The surface this nanobody covers on lysophospholipase L1 is made mostly of loops, with a few helical residues alongside, and it mixes nonpolar side chains with polar groups and several glycines.

The target sequence is: MKKILFFGDSNTYGFDPAGPIGGRYPEAQRWTNILMRSLGPEWTLEADGLNGRMIPDSPYMQGMLWDSVLRHEPDVLVIMLGSNDILSSRAEEPEDILTEISGKIESLMQYLAIQKKRAGLDFQIMLCVPPKMHTGVMRFDRTSGELPAVYRESAHRFAAHFIDASSWQVELTGDGVHFSEQGHKAFAVRMAQELKNHTL

The starting binder is: EVQLVESGGGLVQPGRSLTLSCAASGSIDILDYLGWYRQAPGKQRELVAAIALRNPNYADSVKGRFTISRDNAKNSIYLQMNSLRPEDTALYYCARYHIIDADEAYWGQGTQVTVSS

Here is the predicted structure of the unmutated complex.
Amino acid sequence: MKKILFFGDSNTYGFDPAGPIGGRYPEAQRWTNILMRSLGPEWTLEADGLNGRMIPDSPYMQGMLWDSVLRHEPDVLVIMLGSNDILSSRAEEPEDILTEISGKIESLMQYLAIQKKRAGLDFQIMLCVPPKMHTGVMRFDRTSGELPAVYRESAHRFAAHFIDASSWQVELTGDGVHFSEQGHKAFAVRMAQELKNHTL
Amino acid sequence: EVQLVESGGGLVQPGRSLTLSCAASGSIDILDYLGWYRQAPGKQRELVAAIALRNPNYADSVKGRFTISRDNAKNSIYLQMNSLRPEDTALYYCARYHIIDADEAYWGQGTQVTVSS
């Protein structure tokens, strides 16, 4: 039995921007639940998604991720973050935003490597770049499109598997950030393939 | 502390048009999700149209008939409602929440739209 922990933001939480205030897609429509049903009984899946979550870049925030790892005891940790880091950046140029995010990812991956060694744990890490945003704001959209290169390099450096969800053509809602209902379905299909092909 | 004030509702005949306005009392930043919701008697409140960043989003029932727009200089959004139908009768609310932190929304008091012959 393989235990997968997904650590993500509003798109892992299943936020529905077209629903009631603070609305969430029904459980059956969330990619995490669609995925769980499609993977079969040899898998278990836990989703730790939080609206507004950014890449943990402080001891406190990195510790919260580690607590989730210890609580769930996964065989595979999948991290999908970065969209909120792009949206919240005050930098004007995509290159500067990328530098900020590169630093955060590097710090997090180093933290996890240290904690794994200290705890004697051997779970697999997958670093998933979020699907490309289509906000209509050039610096956000350009940065989102260039993020795969940063994540690929970091995944390679820390012996993690890179997942390029930015190429998956996931349908987004009108805000250009959050998955639509059809986007959730498409993401689940592609993630299932990724997990089946690359889980050790 | 942002107040939202709607205006422009009224009684109109089917096939006519109305423009709703929503004025915000404070600054609106680029990450604000601004939208129009409506609630008909005995029904749940539903999204009509919303704009976040530069991309509008519409409920299927209003696509092609309604248009949302924003005027950043006036901290206002508008809903142009064309080809109105009796089923568009509802109390229309303006709402605002931050796209990153969607835990809390601010609502106006609503403006009534009644479409009747």

Every structure and outcome here is a computed view of the interface, and none has been measured. Numbering runs sequentially along each chain, with no antibody scheme. Each step is compared with the best design so far, which I call the reference.

We begin with Leu53Phe in CDR2 and Ala102Pro in CDR3, and the outcome is a predicted gain in binding. The binder's Leu53 rests on target Thr135 and Val137; phenylalanine keeps both and also reaches Leu87, Phe140 and Val177. Proline keeps alanine's contact with target Phe15 and adds Asn51. Fuller coverage of a nonpolar patch is a plausible reason, though neither swap can take the credit alone. Both enter the reference.

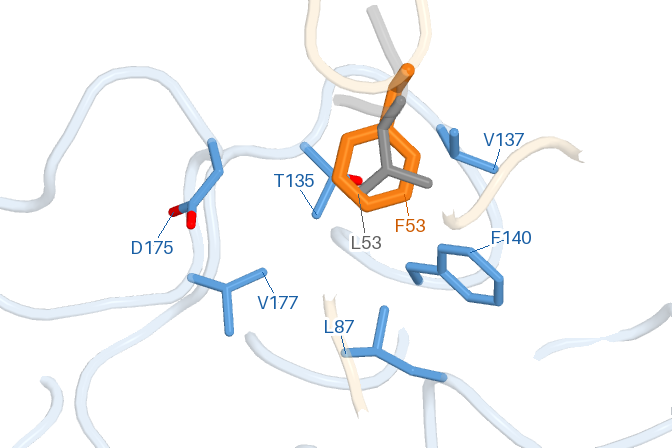
Leu53Phe is shown among target Leu87, Thr135, Val137, Phe140 and Val177, with the old side chain gray, the new one orange and the target's residues blue. Here and below, any dashes link polar atoms that lie close in one sampled model; the description keeps to bonds found in a majority of the models.

Within the binder, Leu31Tyr in CDR1 with Ile99Leu in CDR3 decreases the predicted affinity. Leu31 leans on target Leu87, whereas tyrosine hydrogen-bonds to that residue's backbone and lies against Phe140. Binder position 99 shifts from target Val177 to Asp175, and the binder's Phe53 loses Val177 too. The new bond may not repay that lost nonpolar packing, and the reference stands.

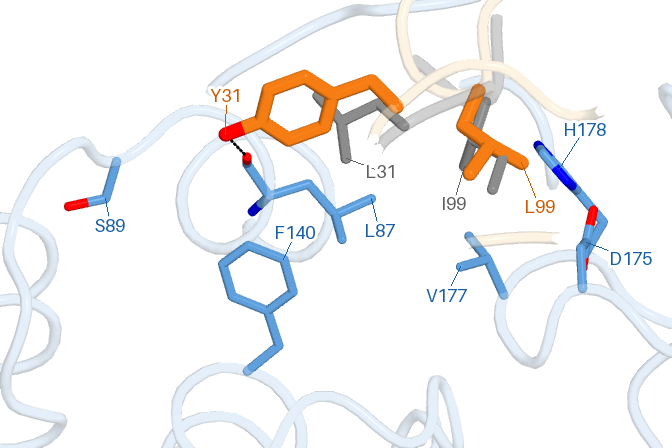
Leu31Tyr and Ile99Leu are shown with target Leu87, Phe140, Asp175 and Val177.

The model suggests that Tyr33Arg in CDR1 with Tyr97Arg in CDR3 leaves affinity about where it was. Both tyrosines touch target Asp175, so one might expect the arginines to form salt bridges there. Instead, Arg33 settles against target Pro17 and Arg97 bonds to the backbone of target Gly19. The exchange seems roughly even, and neither swap is kept.

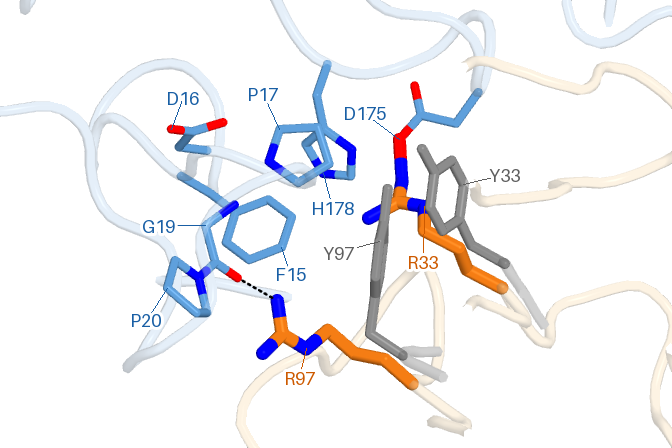
Tyr33Arg and Tyr97Arg appear beside target Phe15, Pro17, Gly19 and Asp175.

For the Ile100Phe variant, in CDR3, the computed strength of binding grows. Isoleucine sits against target Asn84, Leu87 and Ser88 and makes a backbone hydrogen bond with Gly52. Phenylalanine gives up that bond but lies against all of these residues, and its broad ring probably covers the helical surface better. Elsewhere, the binder's Asn55 gains bonds to the backbone of target His134 and Asp175, while its Tyr97 loses a bond to Asp175. Phe100 joins the reference.

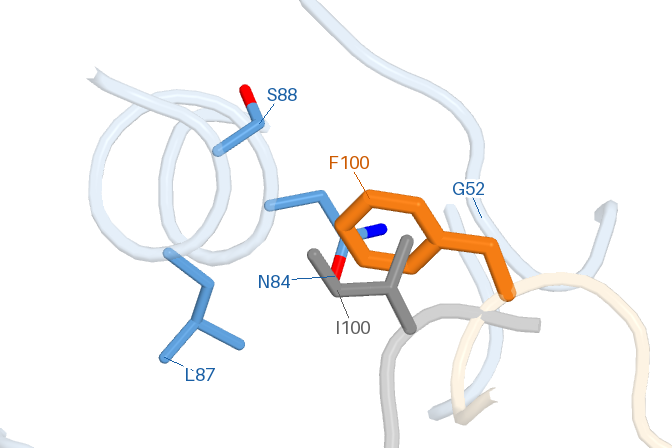
Ile100Phe is shown with target Gly52, Asn84, Leu87 and Ser88.

With Ile30Thr in CDR1 and Phe53Gln in CDR2, the modelled interaction is severely undermined. In the reference, Ile30 touches target Val137 and Phe53 spans the nonpolar patch that includes it. The variant cannot be placed reliably, so there are no new contacts to read. Polar replacements presumably suit that patch poorly, but this step cannot divide the blame. Both are dropped.

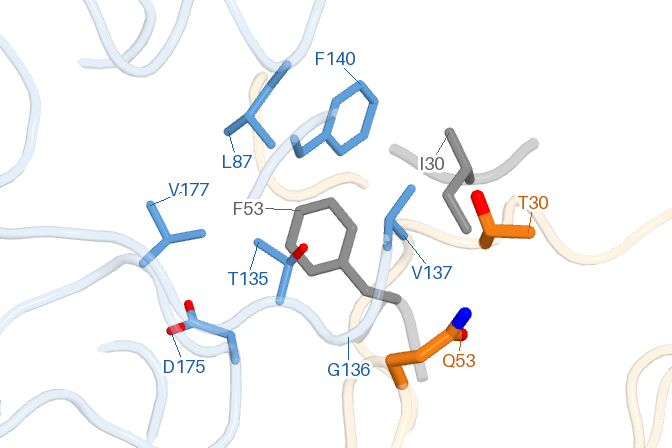
Ile30Thr and Phe53Gln are shown near target Leu87, Thr135, Val137, Phe140 and Val177.

The outcome of Ile30Leu with Tyr97Arg is a predicted loss of binding. Leu30 only grazes target Val137 and Arg139. Arg97 trades the tyrosine's packing against target Phe15 and Ile21 for bonds to the backbone of Gly19 and Pro20, and the binder's framework residues Tyr37 and Trp107 also come off Ile21. Looser packing in either region could be responsible, and the reference is unchanged.

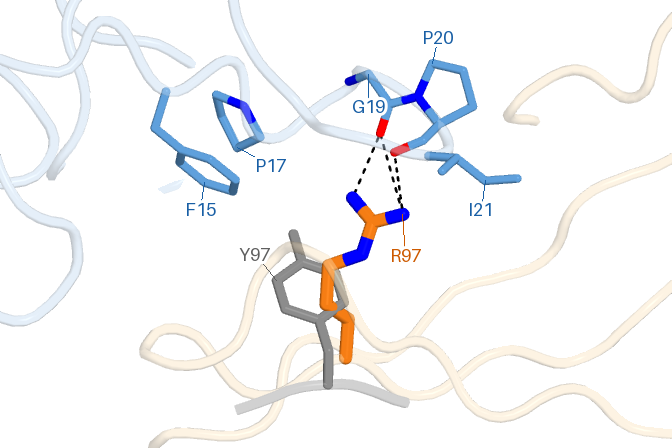
Tyr97Arg is shown against target Phe15, Gly19, Pro20 and Ile21.

Making Tyr33Trp together with Asn57Leu, in CDR2, does not appreciably alter the binder's expected affinity. Tryptophan stays against target Asp175 without the tyrosine's hydrogen bond, leucine keeps asparagine's contact with target Gly174, and both reach Pro17. Losses elsewhere, including the contact of binder Phe53 with target Phe140, may offset those additions. The pair is not carried forward.

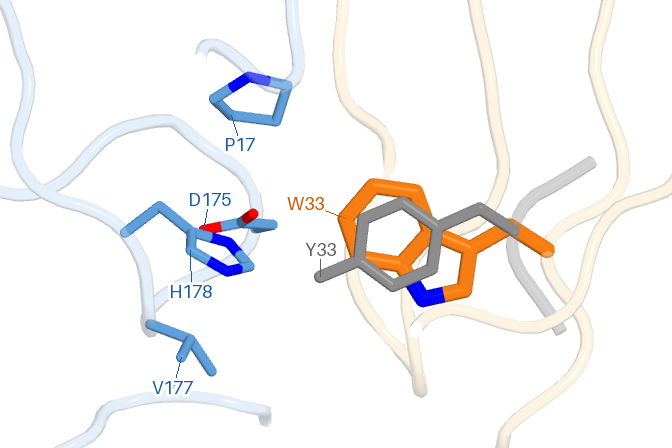
Tyr33Trp appears with target Pro17, Asp175, Val177 and His178.

The model suggests that Tyr33Asn leaves affinity far lower than before. The tyrosine both lies against target Asp175 and hydrogen-bonds to it, and with asparagine no dependable binding arrangement emerges. Since arginine and tryptophan are tolerated in their paired swaps, I suspect that size and reach matter more here than the bond. Tyr33 stays.

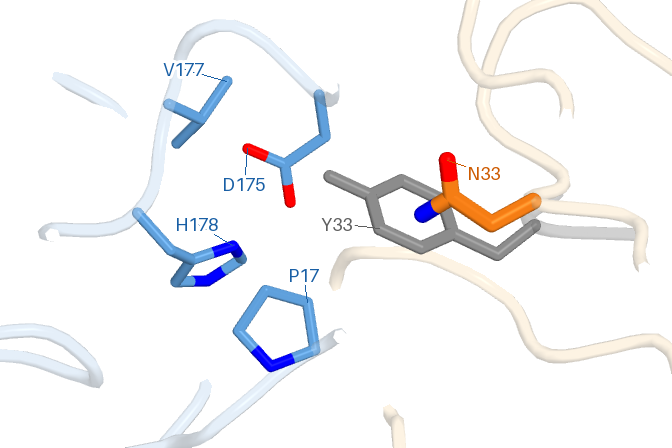
Tyr33Asn appears with target Pro17, Asp175, Val177 and His178.

For Tyr97Arg on its own, the predicted strength of binding persists. Arginine keeps the contact with target Phe15, exchanges Ile21 for Pro20, and bonds to the backbone of Gly19 and Pro20. Its long chain and polar tip apparently compensate for the ring. That points to Ile30Leu, alone or in combination, as the source of the earlier loss. The reference keeps Tyr97.

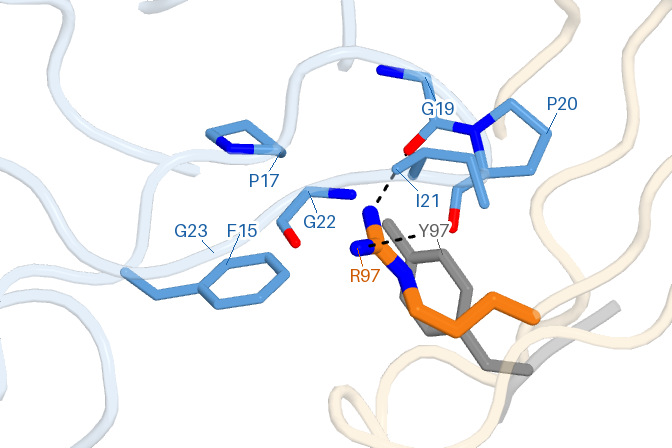
Tyr97Arg is shown along the target loop carrying Phe15, Gly19, Pro20 and Ile21.

With Pro102Ala, which restores the starting residue, the computed interaction is essentially undisturbed. Proline touches target Phe15, Gly22 and Asn51, while alanine keeps only Phe15. The extra contacts seem to count for little, which suggests that Leu53Phe supplies most of the first step's gain, although the background now differs. Pro102 remains.

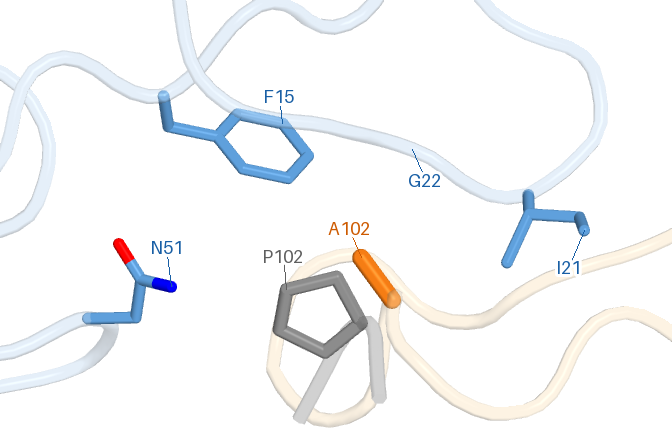
Pro102Ala is shown beside target Phe15, Ile21, Gly22 and Asn51.

The outcome of Phe100His is a large predicted loss of binding. Histidine still meets target Asn84, Leu87 and Ser88 and even recovers the backbone bond with Gly52, though the binder's Asn55 loses its bonds to target His134 and Asp175. The contacts hardly explain so large a drop; burying a polar ring against Leu87 may be costly. The swap is discarded.

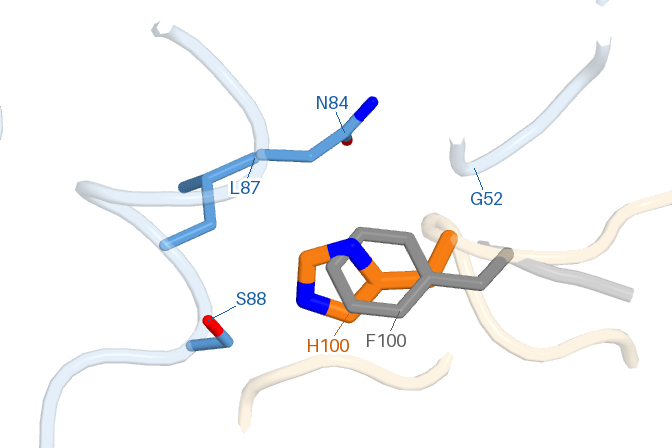
Phe100His is shown with target Gly52, Asn84, Leu87 and Ser88.

At the same binder position, Phe100Ala decreases the modelled affinity. The methyl group reaches only target Leu87, giving up Gly52, Asn84 and Ser88, and the binder's Asn55 again loses those backbone bonds. Alanine is nonpolar but probably too small to cover this surface, so the reference holds.

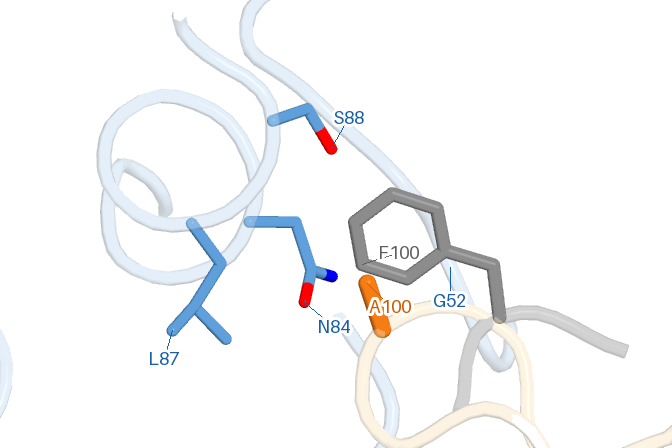
Phe100Ala is shown with target Gly52, Asn84, Leu87 and Ser88.

The model suggests that Tyr97Arg with Phe100Val leaves affinity much where it was. Here Arg97 lies against target Phe15 and Ile21, as the tyrosine does. Valine loses target Ser88 but holds Asn84 and Leu87 and makes the backbone bond with Gly52. A medium-sized nonpolar residue can apparently serve in this pairing, though the contacts do not explain why it matches phenylalanine when isoleucine falls short. Neither swap is adopted.

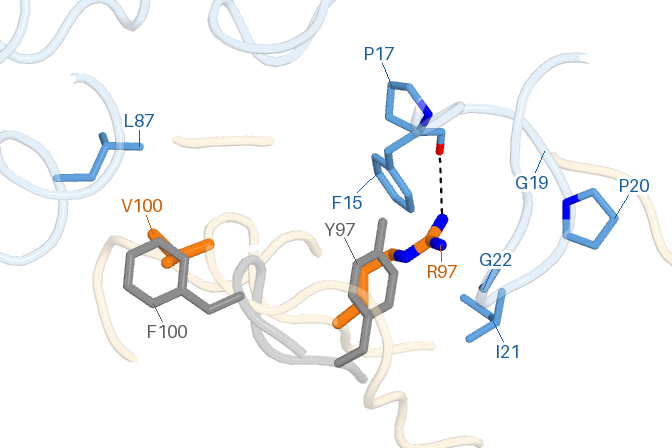
Tyr97Arg and Phe100Val appear with target Phe15, Pro20, Ile21 and Leu87.

For the Phe100Asn variant, the expected strength of binding shrinks. Asparagine touches target Leu87 and hydrogen-bonds to Ser88, but no longer covers Gly52 or Asn84. The binder's Phe53 also slips off target Leu87 and Val177. A polar bond seems a poor substitute for nonpolar coverage here, and Phe100 stays.

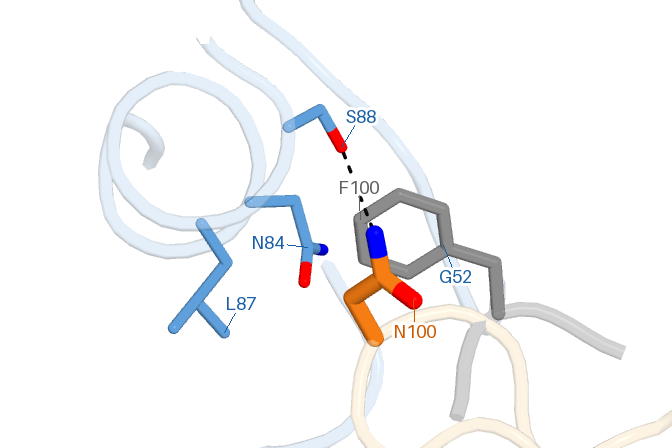
Phe100Asn is shown with target Gly52, Asn84, Leu87 and Ser88.

Due to Phe53His, the predicted interaction is badly undermined. Phenylalanine rests on target Leu87, Thr135, Val137, Phe140 and Val177, whereas the histidine variant finds no convincing position on the target. Histidine keeps a flat ring but adds polar nitrogens, and leucine sits here in the starting design, so nonpolar character is the likely requirement. The reference keeps Phe53.

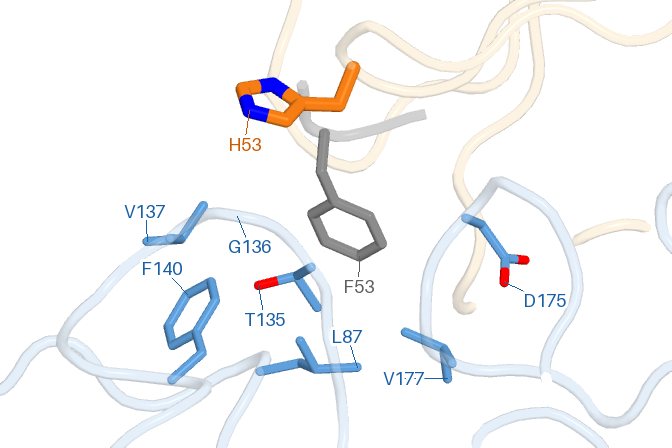
Phe53His is shown among target Leu87, Thr135, Val137, Phe140 and Val177.

The outcome of Ala105Val, in CDR3, is no real change in computed binding. Either side chain touches target Ile21, and no other contact shifts. There appears to be room for the extra methyl groups but little for them to gain, so Ala105 is retained.

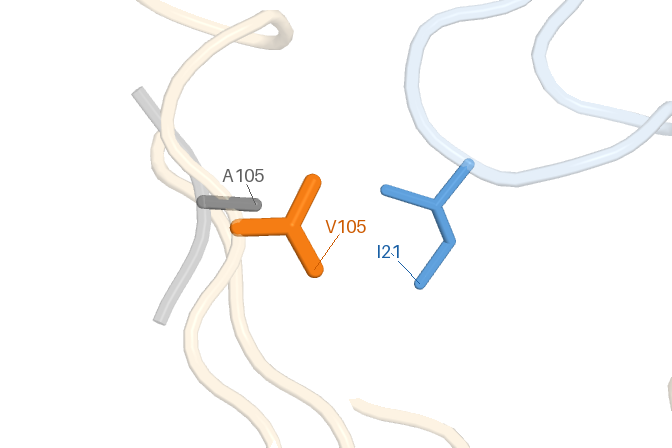
Ala105Val is shown next to target Ile21.

Within the binder, Arg54Glu in CDR2 with Glu104Asn in CDR3 increases the predicted affinity. Arg54 only brushes target Thr135 and Gly136, and glutamate only brushes Thr135. Neither residue at binder position 104 has a lasting contact with the target. The altered charge distribution might help, but the contacts give no explanation and the swaps are not tested separately. Both enter the reference.

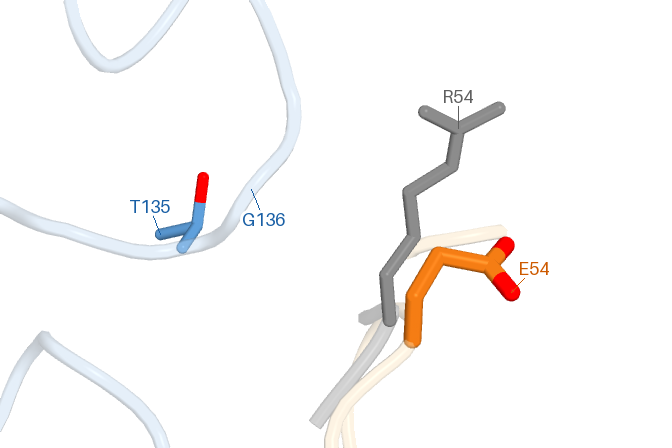
Arg54Glu is shown near target Thr135 and Gly136.

The model suggests that Pro56Ser, in CDR2, leaves affinity higher than before. Neither proline nor serine steadily touches the target, but the neighbouring binder residue Asn57 gains a hydrogen bond to the backbone of target Gly174. Removing proline's constraint may let the loop settle into that bond. Ser56 is kept.

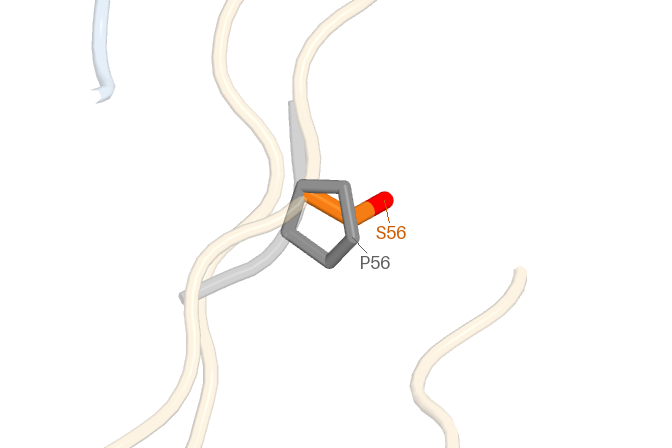
Pro56Ser is shown with no target residue close enough to be drawn.

The best design overall carries Leu53Phe, Arg54Glu, Pro56Ser, Ile100Phe, Ala102Pro and Glu104Asn. It is predicted to bind far better than the starting nanobody, and its interface is modelled with confidence.

Its sequence is: EVQLVESGGGLVQPGRSLTLSCAASGSIDILDYLGWYRQAPGKQRELVAAIAFENSNYADSVKGRFTISRDNAKNSIYLQMNSLRPEDTALYYCARYHIFDPDNAYWGQGTQVTVSS

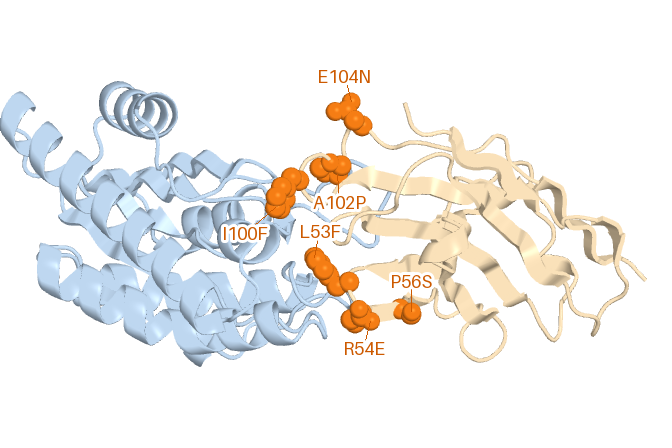
The whole complex is shown with the target pale blue, the binder pale orange and the side chains that differ from the start as orange spheres.

What the predictions favor on this target is, above all, nonpolar bulk at binder positions 53 and 100. Phe53 covers target Leu87, Thr135, Phe140 and Val177, and Phe100 covers Gly52, Asn84, Leu87 and Ser88. They also favor a large side chain at binder position 33, where tyrosine meets target Asp175. The binder's Ile30, Leu31 and Ile99 are worth keeping, though that evidence comes only from paired swaps.

Around this core, the favored CDR2 has serine at position 56 and hydrogen-bonds to the target's backbone. In the finished complex, binder Glu54 pairs its own backbone with target Thr135, Asn55 bridges the target loops carrying His134 and Asp175, and Asn57 bonds to target Gly174. Glu54 is supported only together with Asn104. Binder positions 97, 102 and 105, facing target Phe15 and Ile21, are more forgiving. The predictions argue against polar residues at 53 or 100, even aromatic histidine, and against cutting position 100 down to alanine or position 33 down to asparagine.